The target is a bacterial YgiT-type zinc finger domain-containing protein.

Target sequence: MKCSACQNNMVMKKGTIDLRISEKLCFVRNVSYEECHVCGERVLSPKVSQNIFERIKTRQFIEETVKIPVLDCA

Starting antibody Fv, numbered sequentially along each chain: VH: QVQLVQSGAEVKKPGASVKVSCKASGYNFIRSYHTWVRQAPGQGLEWMGWILAINGITNYAQRLQGRVTMTTDTSTSTAYMELRSLRSDDTAVYYCARMERFMEYFLHYYFDPWGQGTLVTVSS VL: DIQMTQSPSSLSASVGDRVTITCRASQSIYFFLNWYQQKPGKAPKLLISAASFLESGVPSRFSGSGSGTDFTLTISSLQPDDFATYYCQQGTPNTSTFGQGTKLEIK

This is the structural model for those sequences.
Amino acid sequence: MKCSACQNNMVMKKGTIDLRISEKLCFVRNVSYEECHVCGERVLSPKVSQNIFERIKTRQFIEETVKIPVLDCA
Amino acid sequence: QVQLVQSGAEVKKPGASVKVSCKASGYNFIRSYHTWVRQAPGQGLEWMGWILAINGITNYAQRLQGRVTMTTDTSTSTAYMELRSLRSDDTAVYYCARMERFMEYFLHYYFDPWGQGTLVTVSS
Amino acid sequence: DIQMTQSPSSLSASVGDRVTITCRASQSIYFFLNWYQQKPGKAPKLLISAASFLESGVPSRFSGSGSGTDFTLTISSLQPDDFATYYCQQGTPNTSTFGQGTKLEIK
Repeated sequence: MKCSACQNNMVMKKGTIDLRISEKLCFVRNVSYEECHVCGERVLSPKVSQNIFERIKTRQFIEETVKIPVLDCA
Repeated sequence: QVQLVQSGAEVKKPGASVKVSCKASGYNFIRSYHTWVRQAPGQGLEWMGWILAINGITNYAQRLQGRVTMTTDTSTSTAYMELRSLRSDDTAVYYCARMERFMEYFLHYYFDPWGQGTLVTVSS
Repeated sequence: DIQMTQSPSSLSASVGDRVTITCRASQSIYFFLNWYQQKPGKAPKLLISAASFLESGVPSRFSGSGSGTDFTLTISSLQPDDFATYYCQQGTPNTSTFGQGTKLEIK
């Protein structure tokens, strides 16, 4: 349970994370992860990672429409 | 556009040290892990360790602990690997690579891109 | 401490053949397996990450499968550009372990 980047202890949390997959945004709600209280690094266990990856590959998800503000600096 | 360019070949005597440089371009060097891998003539790939540029934290292969030092210079986006107390069996091509996470939050990494390699020859 | 064993160590094949290379981990690495291609005098090139994810620019004749301890790399119809040495790698941050390599030669 030590952070591989800074060697401080990590804390178990549950919440929402966002993943970018092939330029698409995927929200993963109610997921257990570990977070470093010092550097903010977040990691998923191998088992949780495998479950998420398989569900994405087999399209076991819902799609929601959201309004997102867009700033164009062109 | 993402690339790693390494310093040139070196010839060293046993007992000397070598320091290989690896200049990065086209990505966020400071937030990246960098790894070193060597390959003796006719042999497979041997992982040497990694360094995280932002804080200088390293993780070395146990076989090389005490002989290897990895550093970075964030102002020049350059990673360095120094191997001390050289022996003839340290003759190899030394590669740097970016160690990149497969997906955010996953504890799975791959090496891409790789530098072109640096031949270090240790001969008496 | 995870050992990665590739099979076969070398293989001769003809253009157009279907080729399968295996990699076995000494303990479960879930899907955390990468495949690299290396040609003489060149750096390794990433082909597949996460057991089955084909990297951009890699021809679709390459595919990967497996999880846990047993993994395969398949070339569906061998091309001249595919003669090289192939390495599997377990991709955890603590220690990275490569297989010993599989040399694929023209018959």

Every structure here, and every gain, loss or lack of change in binding, is a computational estimate rather than a measurement.

The first design, VH Y105S/VL Y30Q, was predicted to weaken binding greatly. In the starting antibody, VH Y105 in CDR-H3 lay against target I17, L19, R42 and L44 and made a backbone hydrogen bond with L44. VL Y30 in CDR-L1 covered target P46, K47 and Q50. The variant could not be placed reliably on the target, so its contacts are unknown, but trading both aromatic rings for smaller polar groups plausibly removed too much buried surface.

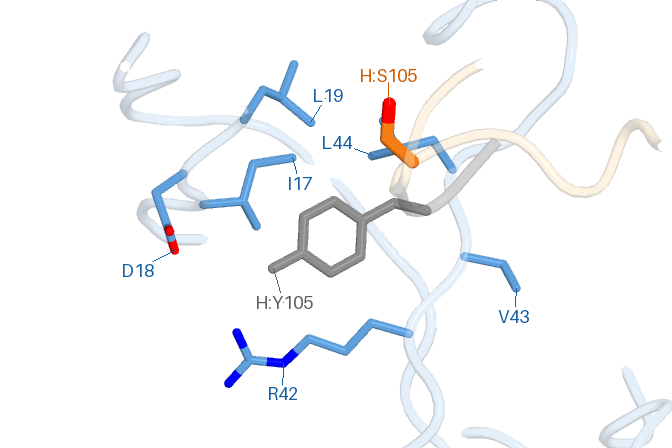
VH Y105S, laid onto the starting pose near target I17, L19, R42 and L44, with the old side chain gray, the new one orange and the target blue. Here and below, any dashes link polar atoms that lie close in one sampled model; some don't hold up in repeat predictions, and the text doesn't count them.

VH Y33R/L107P, also made from the starting antibody, was computed to be favorable. VH Y33 in CDR-H1 had only grazed target S4 and A5, whereas the long, flexible arginine hydrogen-bonded to the side chain and backbone of S4. Proline in CDR-H3 kept the leucine's contact with target V43 and added P46, while neighboring VH F106 reached target I52. Either mutation could have helped, and this became the best design so far.

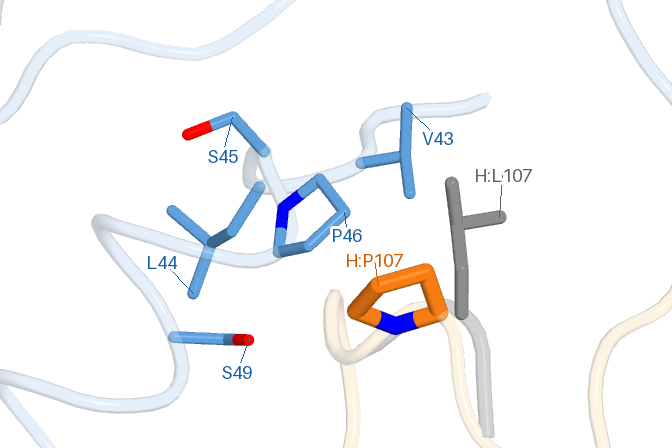
VH L107P beside target V43, L44 and P46.

With VH R101E/F106L added to that design, predicted affinity fell sharply. VH R101 had formed a salt bridge with target E41, and VH F106 had rested on target L19, L44, S49 and I52. No trustworthy pose emerged for the variant. A glutamate facing E41 would be expected to turn attraction into repulsion, and leucine offers less surface than phenylalanine, though the two effects could not be separated.

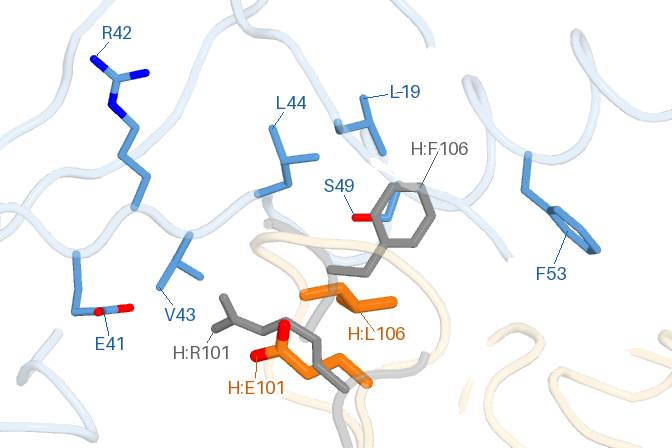
VH R101E/F106L with target E41, L19, L44 and S49.

VH R33Y/M103A/E104D was predicted to strengthen binding. Restoring the tyrosine gave up the hydrogen bonds to target S4, alanine only brushed target I21 where methionine had packed, and aspartate stayed at the fringe of target L19. The gains came elsewhere: VH Y105 hydrogen-bonded to target R42, VH F106 took up target I21 while releasing I52, and VL F53 met target S22. VH P107 lost target P46. Shorter side chains may have let CDR-H3 settle differently, and all three mutations were carried forward.

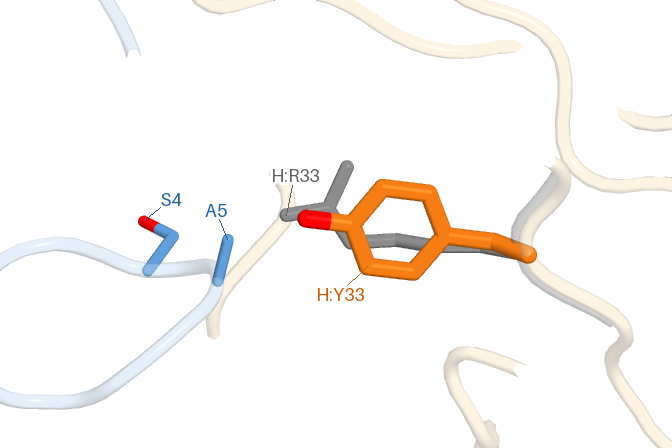
VH R33Y next to target S4 and A5.

Computed binding went down with VH L52M/F102N. Methionine in CDR-H2 sat on target A5 just as leucine had. Asparagine, however, scarcely reached target I21 and F53, a hydrophobic pair that had suited the ring of VH F102. VH D104 gained a backbone hydrogen bond with target R20, but VH R101 and Y105 lost their hydrogen bonds to target R42. Removing the ring was the likelier cause, and the previous design was kept.

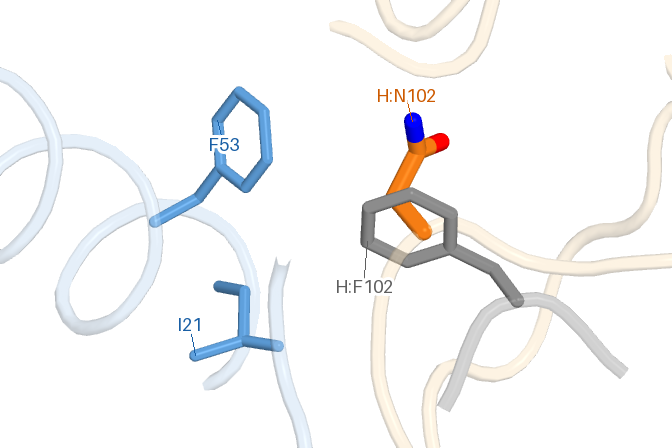
VH F102N facing target I21 and F53.

VH P107E/VL F32L/VL S52N was predicted to be strongly deleterious. Each new residue kept its predecessor's partner: VH E107 touched target V43, VL L32 touched target P46, and VL N52 hydrogen-bonded to target K57. The direct contacts therefore explain little. Elsewhere, VH R101 and Y105 again lost their hydrogen bonds to target R42 and VH F106 left target L19, suggesting a shift in CDR-H3.

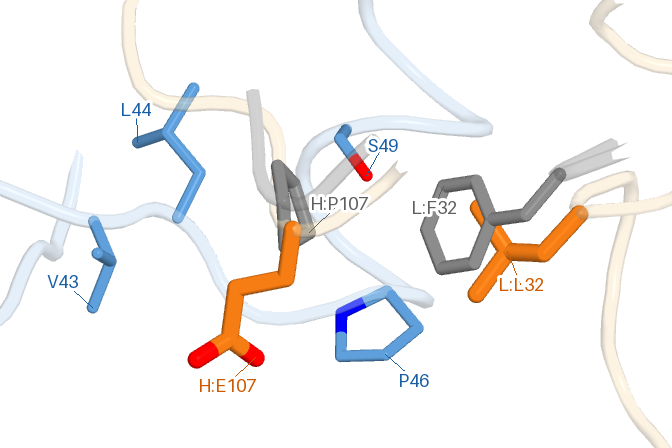
VH P107E and VL F32L near target V43 and P46.

VH Y33W/Y105S was computed to be highly unfavorable. Tryptophan made firmer contact with target A5. Serine preserved the backbone hydrogen bond and some packing with target L44, but gave up target I17, L19 and R42, including the tyrosine's hydrogen bond to R42. Backbone pairing alone apparently could not stand in for a large side chain spread across these target strands.

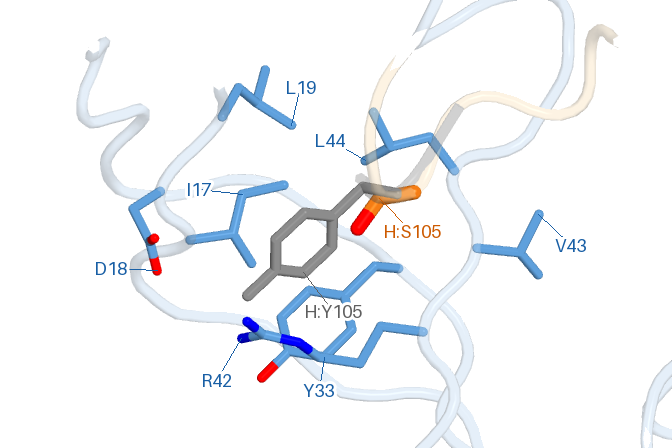
VH Y105S among target I17, L19, R42 and L44.

Predicted affinity fell with VH P107L/VL F32Y. Leucine kept target V43 and reached M1, while tyrosine stayed on target P46 and added a hydrogen bond to S49. These added contacts do not account for the decline. Burying a hydroxyl or changing the loop's shape can carry a cost, and either may have played a part.

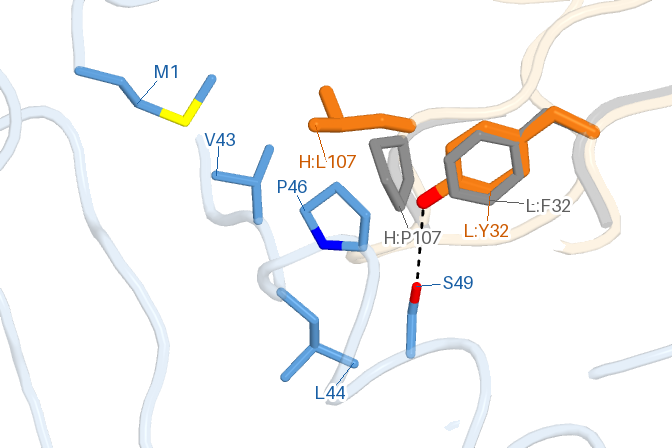
VH P107L and VL F32Y with target M1, V43, P46 and S49.

VL Y30Q/P93E was predicted to weaken binding substantially. Glutamine retained target P46 and Q50 but lost K47, and VH Y105 lost its hydrogen bond to target R42. In CDR-L3, glutamate added a hydrogen bond to target S4, which proline had simply leaned on. That bond may have been poor compensation for losing a broad ring against the target helix and a proline that constrained the loop.

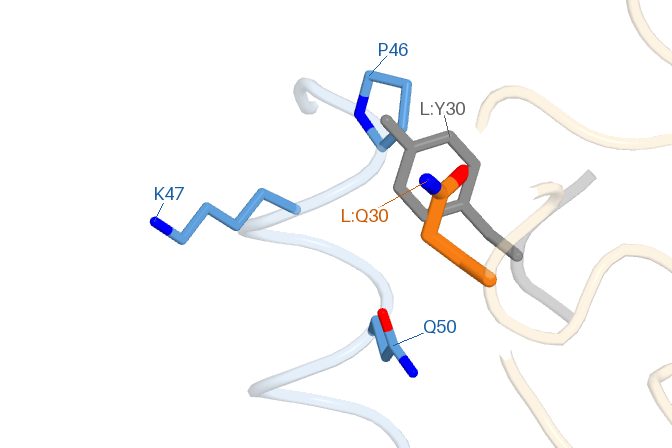
VL Y30Q against target P46, K47 and Q50.

For VH F102N/VL F32I, computed binding dropped steeply. Isoleucine still touched target P46, but asparagine once more left target I21 and F53 with only glancing contact. As in the earlier design with this asparagine, both VH R101 and Y105 lost their hydrogen bonds to target R42, and VH F106 came off target L19. Fresh packing of VH A103 on target I21 and VH P107 on target P46 did not make up for it.

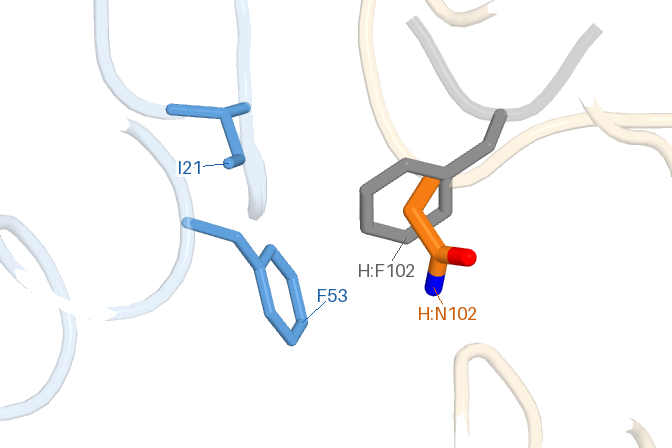
VH F102N alongside target I21 and F53.

VH L52V/VH F102N/VL F32Y was also computed to be very unfavorable. The shorter valine drew back from target A5, and the tyrosine hydrogen-bonded to target S49 but no longer packed on P46. Asparagine again failed to cover target I21 and F53, with the same losses at target R42 and L19. The recurring pattern suggests that VH F102 helped seat its loop, although this position was never changed alone.

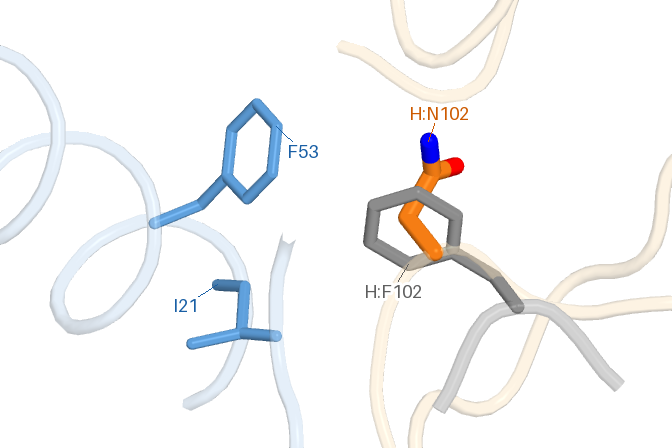
VH F102N with target I21 and F53.

VH Y33R/I57N was predicted to be beneficial. Arginine regained a hydrogen bond to target S4. In CDR-H2, isoleucine's packing on target C6 gave way to a hydrogen bond from asparagine to the backbone of target A5. This target loop, with its small side chains and accessible backbone, seems to suit polar partners. Since an earlier design improved while losing the arginine, its individual contribution remained uncertain. The pair was retained in the new best design so far.

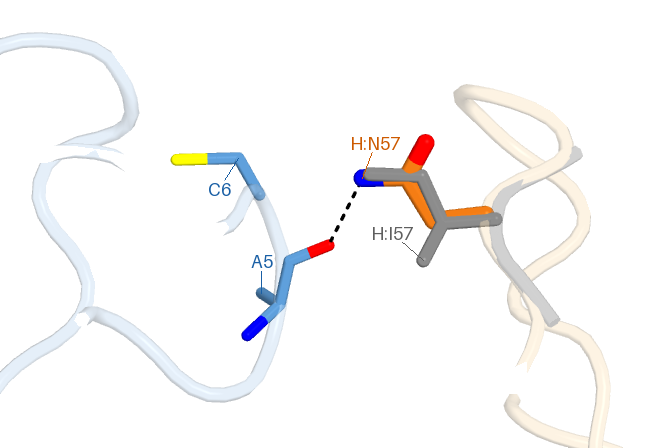
VH I57N beside target A5 and C6.

VH L52F/P107D was predicted to be roughly neutral. Phenylalanine kept the contact with target A5, and aspartate kept the one with target V43. Nearby, VH D104 formed a salt bridge with target R42 and VH Y109 hydrogen-bonded to target E41, while VH F106 lost target F53. The polar gains and the lost aromatic packing may have offset each other, and neither mutation was kept.

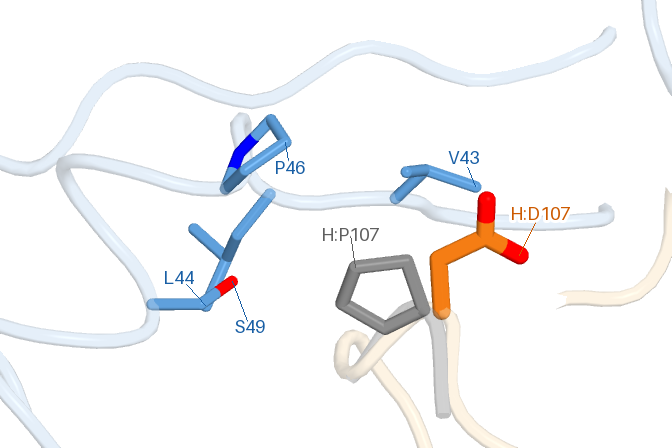
VH P107D near target V43, L44 and P46.

With VH R101Y/D104E/Y105I, predicted affinity fell a long way. Tyrosine at VH 101 lost both the salt bridge to target E41 and the hydrogen bond to the backbone of R42. Glutamate stayed peripheral. Isoleucine at VH 105 maintained the backbone pairing with target L44 and much of the packing, but lost target L19 and the hydrogen bond to R42. Stripping polar partners from target E41 and R42 was a probable source of the damage.

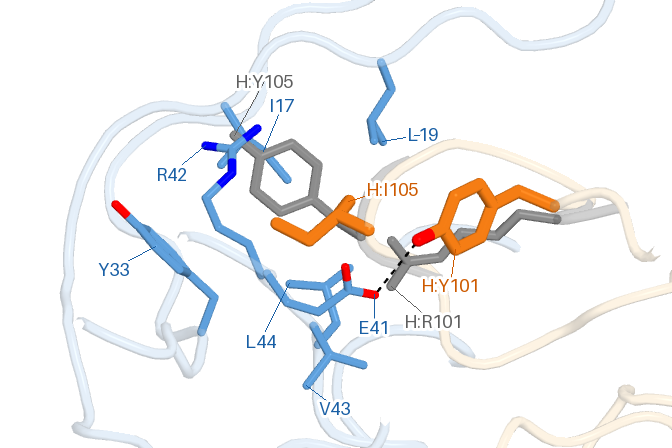
VH R101Y/Y105I with target L19, E41, R42 and L44.

Computed binding went up with VH P107D/H108L. Aspartate still lay against target V43, and neither histidine nor leucine at VH 108 touched the target consistently. The salt bridge from VH D104 to target R42 reappeared, this time with VH F106 still on target F53, and the backbone of VL F31 hydrogen-bonded to target Q50. Because the aspartate had also featured in a neutral design, the leucine may have helped indirectly through loop shape. This became the best design so far.

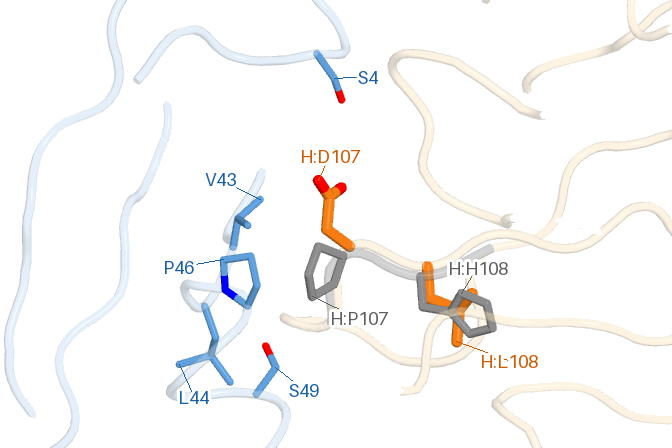
VH P107D/H108L near target S4, V43 and P46.

VH R33A/F106I was predicted to be severely deleterious. Alanine lost the hydrogen bond to target S4, and VH N55 and N57 both let go of the backbone of target A5. VH F106 had spanned target L19, I21, L44, S49 and F53, but isoleucine held only L19. A branched side chain seemed unable to fill the space the flat ring had occupied, and a new hydrogen bond from VH D107 to target S4 did not offset the losses.

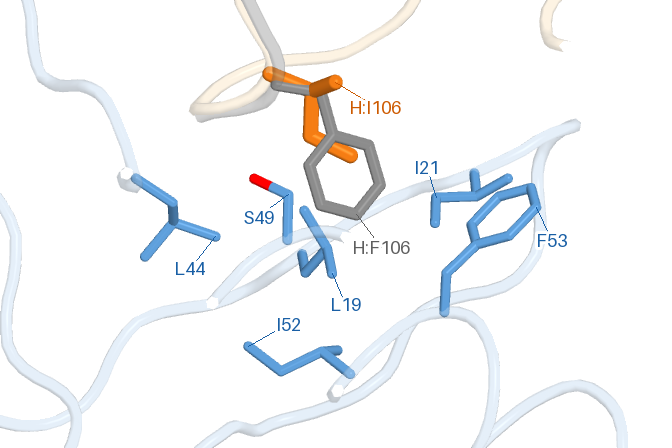
VH F106I amid target L19, I21, L44, S49 and F53.

VH W50S/Y105L was predicted to weaken binding markedly. VH W50 had only skimmed target S4, and serine made no lasting contact. Leucine matched the tyrosine's packing partners and backbone pairing but could not hydrogen-bond to target R42, and VH F106 slipped off target F53. Hydrophobic bulk alone may be insufficient at VH 105, though removing the large tryptophan could also have unsettled the antibody's own loops.

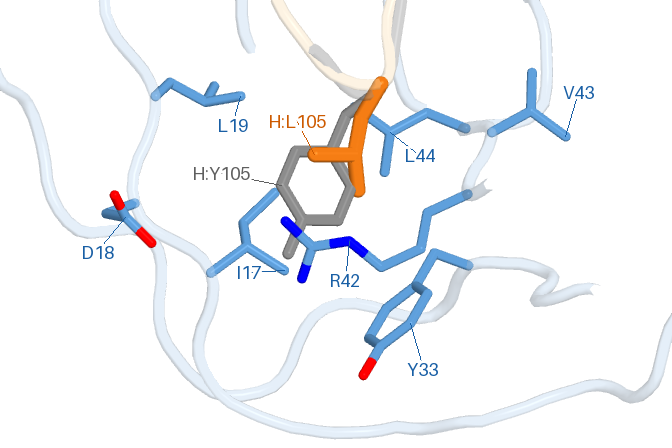
VH Y105L against target I17, L19, Y33, R42 and L44.

Predicted affinity plunged with VH Y105I/F106I. The isoleucine at VH 105 kept its backbone bond with target L44 but lost target L19, Y33 and the hydrogen bond to R42. The one at VH 106 retained only target S49. The salt bridge from VH D104 to target R42 disappeared, and VL A50 and VL F53 lost target F53 and S22, respectively. Without the adjacent rings, the interface appeared to loosen beyond CDR-H3.

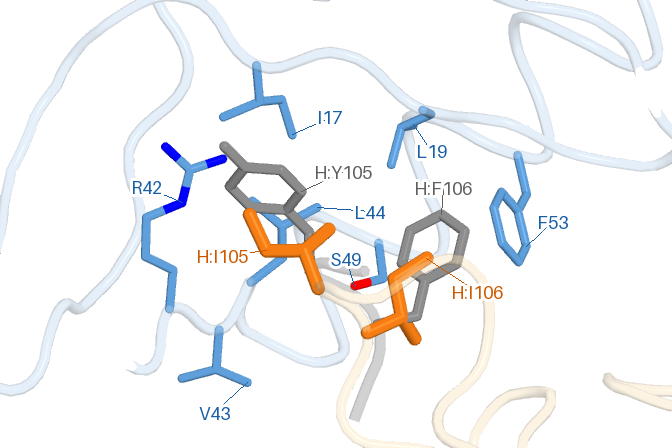
VH Y105I/F106I with target I17, L19, R42, L44 and S49.

The best design overall was the one completed by VH P107D/H108L. Relative to the start it carried VH Y33R/I57N/M103A/E104D/L107D/H108L with VL unchanged, and it was predicted to bind much more strongly, with a confidently modelled interface.

Final sequence: VH: QVQLVQSGAEVKKPGASVKVSCKASGYNFIRSRHTWVRQAPGQGLEWMGWILAINGNTNYAQRLQGRVTMTTDTSTSTAYMELRSLRSDDTAVYYCARMERFADYFDLYYFDPWGQGTLVTVSS VL: DIQMTQSPSSLSASVGDRVTITCRASQSIYFFLNWYQQKPGKAPKLLISAASFLESGVPSRFSGSGSGTDFTLTISSLQPDDFATYYCQQGTPNTSTFGQGTKLEIK

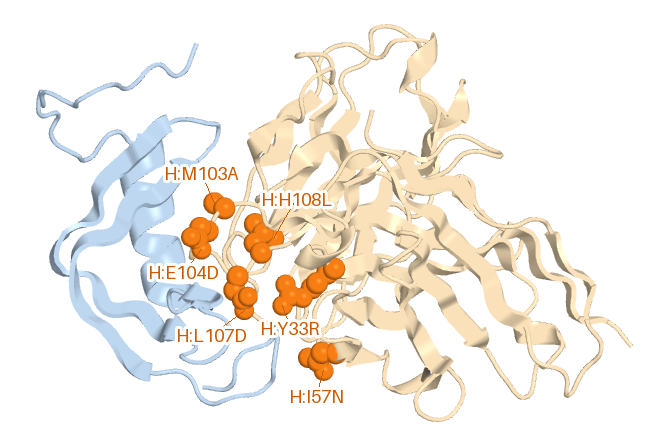
The final complex, with the target pale blue, the antibody pale orange and the side chains that differ from the start shown as orange spheres.

Against this target, the predictions favor an aromatic core in CDR-H3. That means phenylalanine at VH 102 over target I21 and F53, phenylalanine at VH 106 across target L19, I21, L44, S49 and F53, and tyrosine at VH 105, which combines broad packing with hydrogen bonds to target R42 and L44. Beside this core they favor complementary charges, with VH R101 facing target E41 and VH D104 facing target R42. The target loop at S4 and A5 appears to suit hydrogen-bonding side chains such as VH R33, N55 and N57, while the target helix from P46 to F53 is covered by the rings of VL Y30, F31 and F32.

Because mutations always came in groups, these preferences are inferences. The predictions argue against putting smaller polar or aliphatic residues in place of the central rings, removing the positive charge opposite target E41, or altering VL Y30 and F32, even where a replacement adds a hydrogen bond. They favor keeping those anchors and varying the lightly engaged residues around them, such as VH 57, 103, 104 and 108.